# A helical minibinder for a stress-response A/B barrel protein

The starting design is a 76-residue minibinder that rests two helices against its target, a bacterial stress-response A/B barrel domain-containing protein.

Target sequence: MFIHNVFFWLKEKDNEEAKQALLAGLKTLEGIESIQTVYIGTAAATRRPVIDATYDFAEILIFEDEAAHDIYQVHELHKKFVETCSHLWEKVLIYDVEA

Starting design: SRLEEIQRYARAAARIFRRGVRRLIRQIRRFLERHRGRGASPEEERALRERIRRRLASMAANLRASRRILLDRLRR

Folding the sequences together gives this model.
């Protein structure tokens, strides 16, 4: 199992239109058949020194294997998402997990 | 080995395609079951056709992505 965990920091955190645009972009990816399971969310309310709750959105994509992930990475919808939405964020952080 | 890598990508591509086909079949089956007694309105039929087109386009995009990866691995 290959788990692709993506965390987004928006340039304008108080801009509701920017938040909705990024969310809409992330939702365009949900139907891509290479993805086994998708979760899109925001930071939970938990707070401890070890918890980084500073991101605005998380996208968690579960793939059966790395090959399925690589096919997703070159998918036309993924390319379109990056092209149309990358101006919205200042930072992206990715943790790829093999399980 | 290079052949084992190609085999892994080919198997992944096949699994992804089968998932697309299963989703398409389920989507049509649910529509037929929902409308067994009364039939669907023209608006409901148009909505189903549009969803099918989107599914087929998504499956085609996955095949193009799979082909690109496989061709790239063959050239290594």
């Amino acid at each position: 199992m290959f788990i692709h965990n993506v965390f987004f920091w928006l340039k304008e955190k108080d801009n509701e239109e920017a938040k909705q645009a990024l969310l809409a972009g992330l939702k365009t990816l949900e139907g891509i058949e290479s993805i086994q399971t998708v979760y899109i969310g925001t930071a939970a309310a938990t707070r401890r020194p070890v918890i980084d709750a500073t991101y605005d959105f998380a996208e968690i994509l579960i793939f059966e294997d790395e090959a399925a992930h690589d096919i997703y990475q070159v998918h036309e919808l993924h390319k379109k998402f990056v092209e149309t939405c990358s101006h919205l964020w200042e930072k992206v952080l990715i943790y790829d997990v093999e399980a | 080995s290079r052949l084992e890598e190609i085999q892994r990508y080919a198997r992944a591509a096949a699994r992804i395609f089968r998932r697309g086909v299963r989703r398409l079949i389920r989507q049509i089956r649910r529509f037929l079951e929902r409308h067994r007694g009364r039939g669907a309105s023209p608006e409901e039929e148009r909505a189903l056709r549009e969803r099918i087109r989107r599914r087929l386009a998504s499956m085609a995009a996955n095949l193009r992505a799979s082909r690109r990866i496989l061709l790239d691995r063959l050239r290594r």

Every structure and binding outcome here is computed, not measured.

On the binder's first helix, Tyr9 and Ala12 lie against the target helix carrying Ala67 and Asp70, and Arg15 pairs with target Glu64 and Asp65. Binder Ile16 sits between that helix and the target's Gly31–Ile35 loop, whose backbone takes hydrogen bonds from binder Arg19 and Arg23. On the second helix, Arg55, Ser58 and Asn62 meet target Glu33, Arg64 pairs with target Glu76, and Ala65 and Ile69 cover target Ile71 and Val74.

Each mutant is built on the current lead, the best design so far, beginning with this one.

## 1. I52V

Is predicted binding increased, decreased or unchanged by I52V?

Essentially unchanged, so the current lead stays. Neither isoleucine nor the shorter valine makes lasting contact with the target from this second-helix position. Binder Arg19 loses its hydrogen bond to the backbone of target Ile35, apparently at little cost.

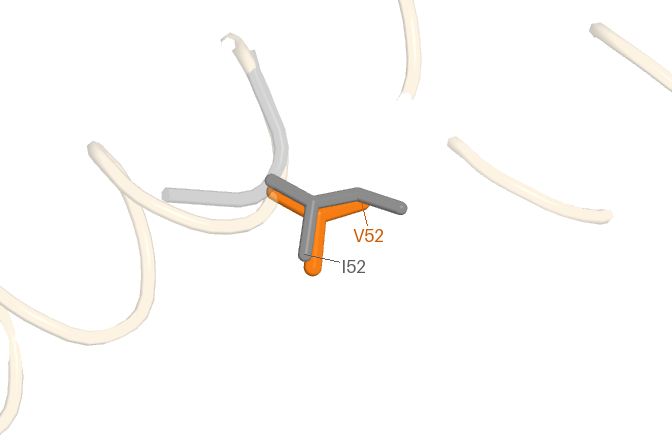
I52V with no target residue near enough to draw; close-ups show the old side chain in gray, the new in orange and target residues in blue. The close-ups each come from a single predicted structure, whose polar contacts are dashed; the description keeps to bonds found in a majority of the models.

## 2. I16Y/N62K

Can I order I16Y/N62K without worrying about losing binding?

No, predicted binding drops sharply, and the mutant cannot be placed reliably on the target. Binder Ile16 fits among target Glu33, Ser34, Ala68 and Ile71, while binder Asn62 hydrogen-bonds to Glu33 and Ser34. Tyrosine may crowd the first site and lysine may overreach the second, but their effects cannot be separated.

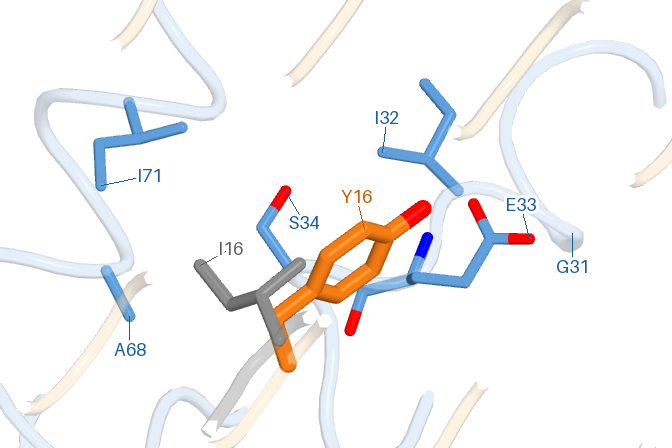
I16Y overlaid on the earlier design's pose, with target Glu33, Ser34, Ala68 and Ile71.

## 3. R73W

Could you check whether R73W gives the target a stronger partner than the current lead?

No, the prediction is an equivalent partner, and it is not kept. Neither arginine nor tryptophan engages the target steadily from the end of the second helix, which may explain why so different a side chain is tolerated.

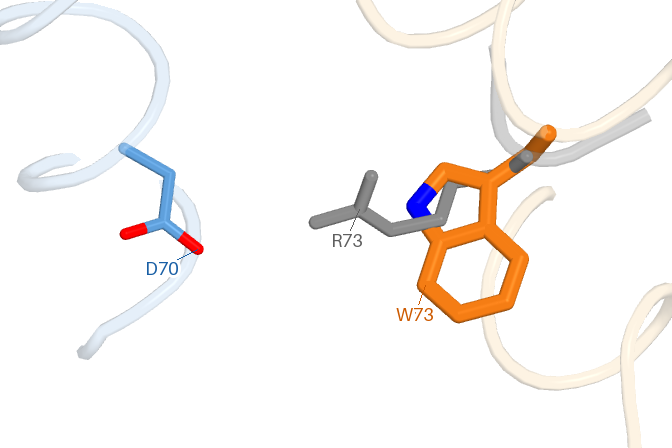
R73W with target Asp70.

## 4. A13E/M59Y

Does A13E/M59Y favour or disfavour binding?

It strongly disfavours predicted binding. Binder Glu13, like the alanine, only grazes target Ile71, while Tyr59 leans on target Glu33, which methionine hardly reaches. Binder Arg23 trades its bond to target Gly31 for a salt bridge with Glu33, and binder Ile16 leaves target Ile71. Adding negative charge near an acidic surface may be costly, but the mixed contact changes do not settle the cause.

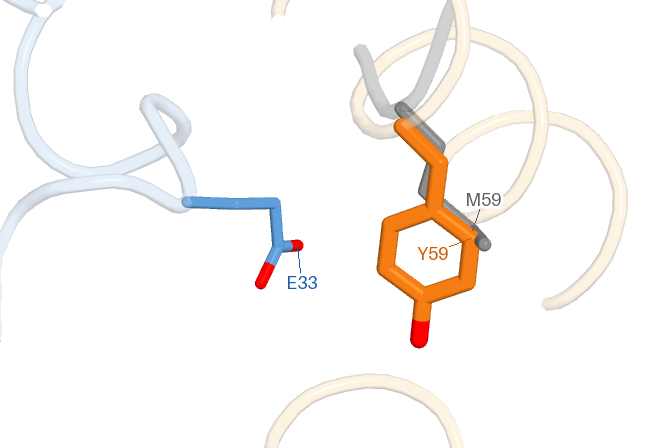
M59Y with target Glu33.

## 5. R23Y

Suppose R23Y is introduced. What happens to binding?

It is predicted to weaken. Binder Arg23 hydrogen-bonds to the backbone of target Gly31, whereas tyrosine finds no stable partner. Binder Arg19 also lets go of target Ile35 and Gln36, although binder Ser58 picks up Gly31. The cost may lie in this wider rearrangement more than in any single bond.

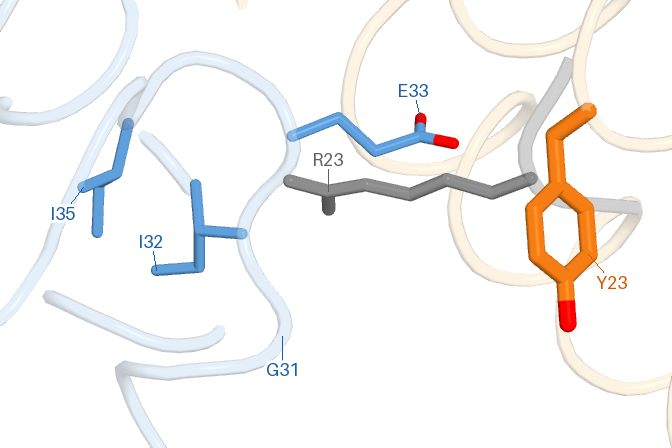
R23Y with target Gly31, Ile32, Glu33 and Ile35.

## 6. R19P/R23A

I'm curious: does R19P/R23A leave the target bound more firmly than the current lead does?

No, far less firmly in the prediction, which finds no convincing arrangement. The mutant removes the first-helix arginines that hold the target backbone at Gly31, Glu33 and Ile35. Neither new side chain can donate a hydrogen bond, and proline may also bend the helix.

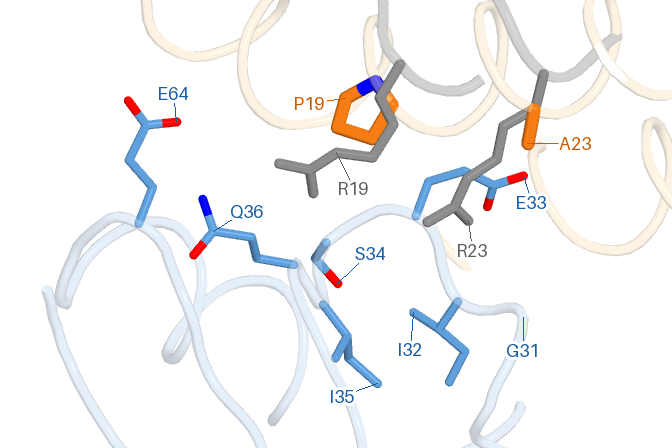
R19P/R23A overlaid on the earlier design's pose, with target Gly31 through Gln36 and Glu64.

## 7. A13Y/M59R

How would you classify binding after A13Y/M59R: increased, decreased or unchanged?

Greatly decreased, by prediction, with no dependable placement on the target. In the current lead, Ala13 just brushes target Ile71, and Met59 just brushes target Glu33. Arginine might seem a natural partner for that glutamate, but either it or the bulky tyrosine may lack room.

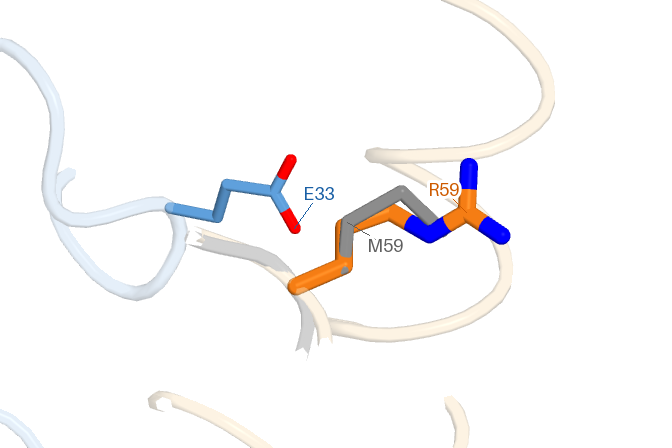
M59R with target Glu33.

## 8. R23F/R73P

Is R23F/R73P safe to order as far as binding goes?

Yes, binding is expected to hold steady, though the current lead stays. Binder Phe23 gives up the hydrogen bond to target Gly31, and binder position 73 remains out of contact. Binder Ser58 takes over Gly31 and, with Asn62, settles against target Glu33, perhaps compensating. Arg23 is thus replaceable in this setting, although the contacts do not clearly explain why R23Y fares worse.

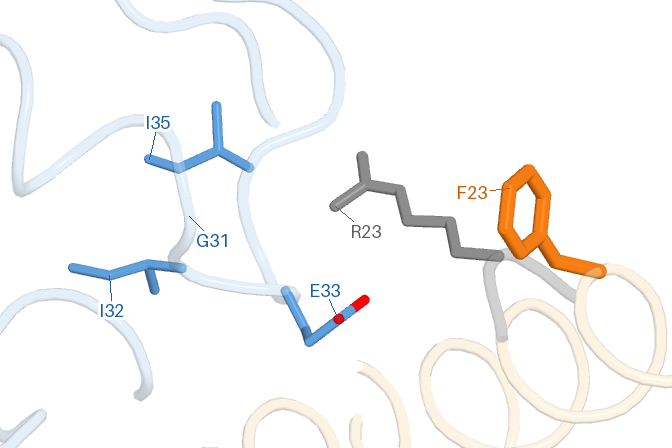
R23F with target Gly31, Ile32, Glu33 and Ile35.

## 9. R19Q/I69L

Does R19Q/I69L offer the target a stronger partner than the current lead?

No, a comparable one is predicted, and neither mutation is kept. Binder Leu69 covers target Asp70, Ile71 and Val74 as isoleucine does, as befits a similar hydrophobic side chain. Binder Gln19 loses arginine's hold on the target loop and only skims target Glu64. A new salt bridge from binder Arg23 to target Glu33 may help offset that.

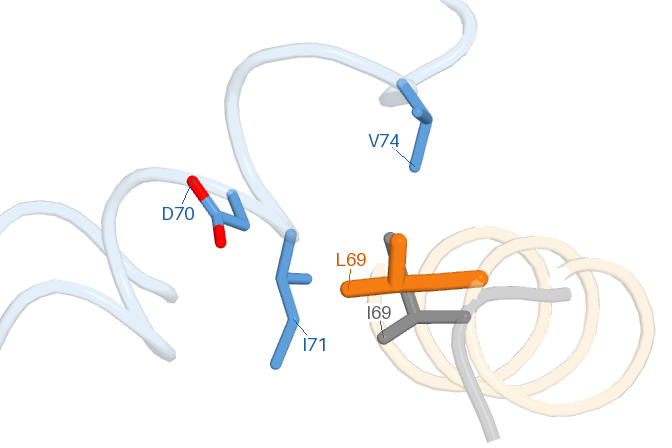
I69L with target Asp70, Ile71 and Val74.

## 10. A14P/R73K

Would you say A14P/R73K favours or disfavours binding?

It does neither in the prediction, so the current lead stands. Neither binder position holds the target before or after. Nearby contacts shuffle: binder Arg19 gains a salt bridge to target Glu64, while binder Ala12 leaves target Ala67. Proline usually strains a helix, but no clear penalty appears here.

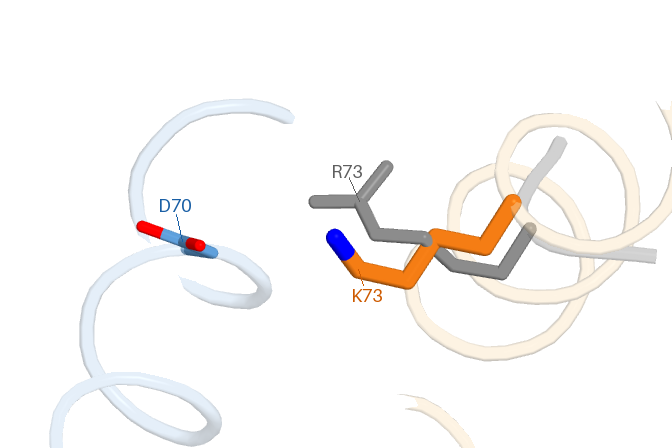
R73K with target Asp70.

## 11. R23M/S66E

If the binder carries R23M/S66E, what becomes of its binding?

It is predicted to weaken severely, and no trustworthy bound structure emerges. Methionine cannot reproduce binder Arg23's hydrogen bond to target Gly31, but R23F/R73P loses that bond without harm. Suspicion therefore falls on binder Glu66, which replaces a small serine at the edge of target Ile71 with a longer, charged side chain. That mutation is not tested alone.

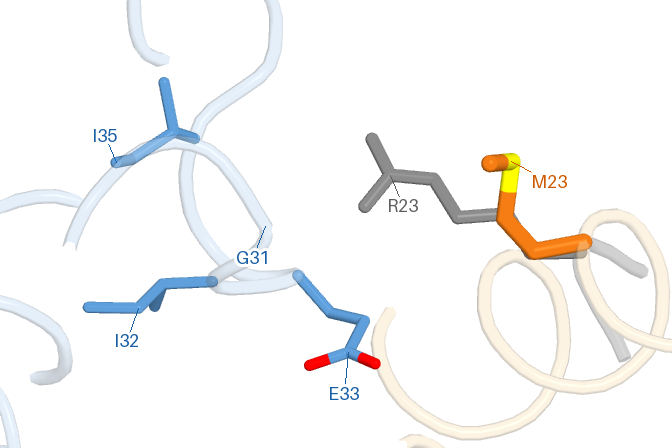
R23M overlaid on the earlier design's pose, with target Gly31, Ile32, Glu33 and Ile35.

## 12. I16F/A61L

Does I16F/A61L hold the target more firmly than the current lead?

No, the modelled binding is much less firm, and the binder's position is uncertain. Binder Ile16 already fills the space between the target's loop and helix, and binder Ala61 lies against target His75 and Glu76. Both mutations add bulk where the surfaces already meet, so either could push them apart.

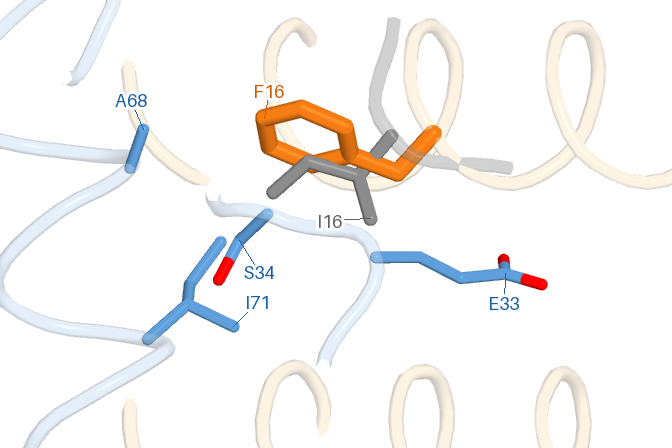
I16F with target Glu33, Ser34, Ala68 and Ile71.

## 13. I16A

With I16A, is binding increased, decreased or unchanged?

Increased, according to the prediction, and this mutant becomes the current lead. Binder Ala16 still touches target Glu33 but gives up Ser34, Ala68 and Ile71. Binder Ala12 now reaches target Ala68, and binder Arg19 forms a salt bridge with target Glu64, though other contacts go, including binder Asn62's hydrogen bond to Glu33. A smaller side chain may let the first helix seat better, which would fit the poor showing of both mutants with an aromatic ring here.

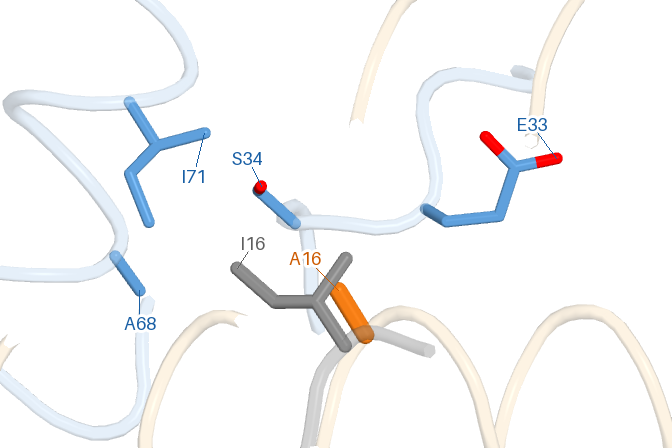
I16A with target Glu33, Ser34, Ala68 and Ile71.

## 14. Y9N

Can I add Y9N without fear of losing binding?

No, binding is expected to drop. Binder Tyr9 lays its ring on target Ala67 and Asp70 and hydrogen-bonds to Asp70. Asparagine makes only glancing contact, probably because it is too short. Gains elsewhere, such as binder Ala16 meeting target Ser34, do not make up the difference.

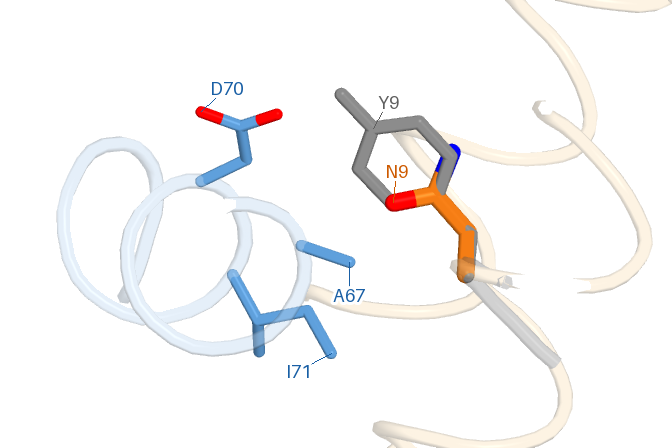
Y9N with target Ala67, Asp70 and Ile71.

## 15. Y9K/R15N

Could you tell me whether Y9K/R15N makes a stronger partner than the current lead?

No, a far weaker one is predicted. Binder Lys9 forms a salt bridge with target Asp70 but lacks the ring's packing. Binder Asn15 hydrogen-bonds to target Glu64, yet cannot supply arginine's positive charge beside Glu64 and Asp65. Binder Arg19 also loses its salt bridge to Glu64. Poorer packing and poorer charge pairing may both contribute.

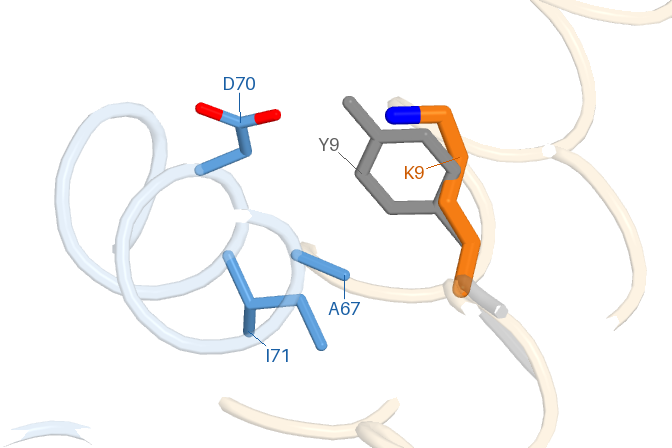
Y9K with target Ala67, Asp70 and Ile71.

## 16. M59I/S66A

Is binding favoured or disfavoured by M59I/S66A?

Predicted binding is favoured, and both mutations join I16A in the current lead. Binder Ala66 rests on target Ile71, which serine scarcely reaches. Binder Ile59 makes a backbone hydrogen bond to target Glu33 in place of methionine's packing. Neighbouring Ala61, Asn62 and Ala65 gain contact with target Glu76, Glu33 and His75 respectively, while binder Arg55 releases the target loop. Alanine plausibly suits both the helix and the hydrophobic Ile71, but neither mutation can be credited alone.

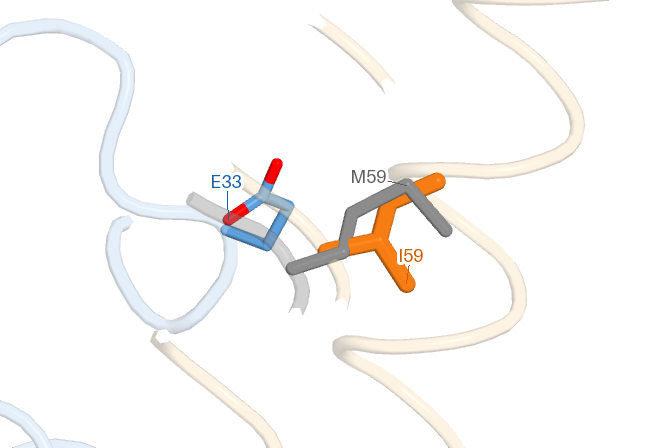
M59I with target Glu33.

## 17. A13G/R30D

Suppose A13G/R30D goes into the binder. How does binding respond?

It is predicted to weaken. Binder position 13 stays at the fringe of target Ile71, and binder position 30 has no lasting contact either way. Binder Ile59 loses its backbone bond to target Glu33, although binder Arg15 gains a salt bridge to target Glu64. Glycine may loosen the helix, or the charge reversal may reduce attraction to this acidic site.

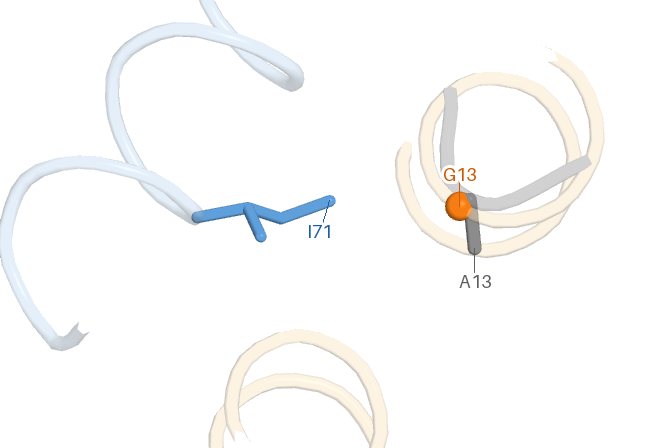
A13G with target Ile71.

## 18. A57R/N62S

I wonder: does A57R/N62S leave the target more firmly bound than the current lead does?

No, less firmly by prediction, so it is not kept. Binder position 57 stays clear of the target. Binder Asn62 nestles against target Glu33 and His75 and hydrogen-bonds to Ser34. Serine bonds to Glu33 and His75 instead, losing the packing and the link to Ser34. Binder Ile59 also loses its bond to Glu33. Serine may fill this space less well, though an effect of binder Arg57 cannot be excluded.

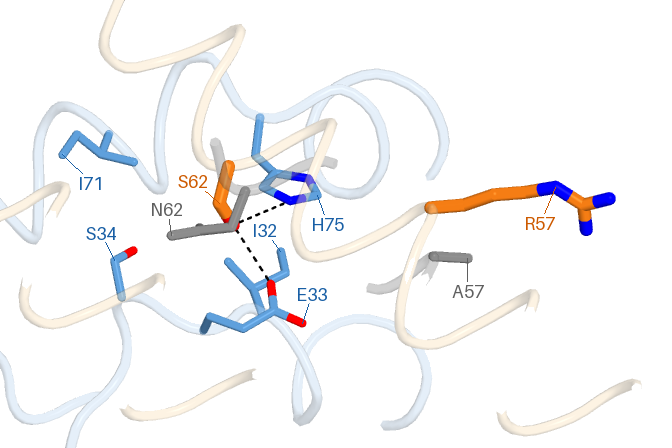
A57R/N62S with target Ile32, Glu33, Ser34, Ile71 and His75.

## What does this target want from a binder?

The best design overall is I16A/M59I/S66A, with a confidently modelled interface and far better predicted binding than the start.

Final design: SRLEEIQRYARAAARAFRRGVRRLIRQIRRFLERHRGRGASPEEERALRERIRRRLASIAANLRAARRILLDRLRR

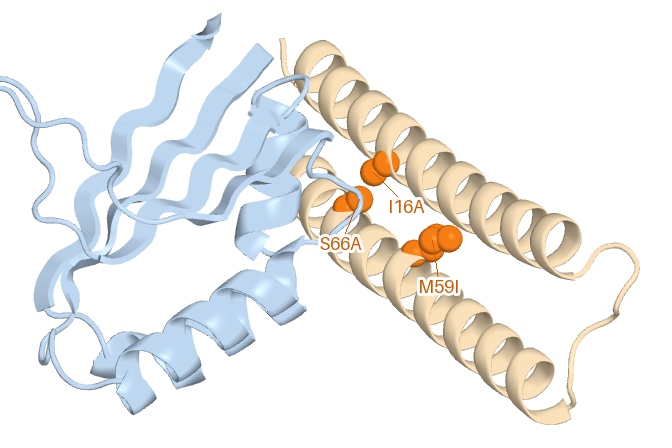
The whole final complex, with the target in pale blue, the binder in pale orange and the side chains changed by I16A/M59I/S66A as orange spheres.

The predictions favour small side chains where the binder's helices approach the target. Alanine at binder position 16 is the clearest case. Ala66 against target Ile71 is favoured together with Ile59, and binder Ala12, Ala61 and Ala65 also lie directly on the target.

Around these, the predictions favour binder Tyr9 over target Ala67 and Asp70, and binder Asn62 between target Ser34 and His75. Binder position 69 covers target Ile71 and Val74 as either isoleucine or leucine. Binder Arg15, Arg19 and Arg64 match the target's acidic Asp65, Glu64 and Glu76, and binder Arg23 holds the target loop, though Arg19 and Arg23 can each be replaced in some combinations.

The predictions argue against asparagine at binder position 9 and tyrosine at 23. From paired mutations, and so less certainly, they also discourage aromatic rings at 16, extra bulk at 13 or 61, glycine at 13, loss of Arg15 or Asn62, and new negative charge facing this already acidic surface.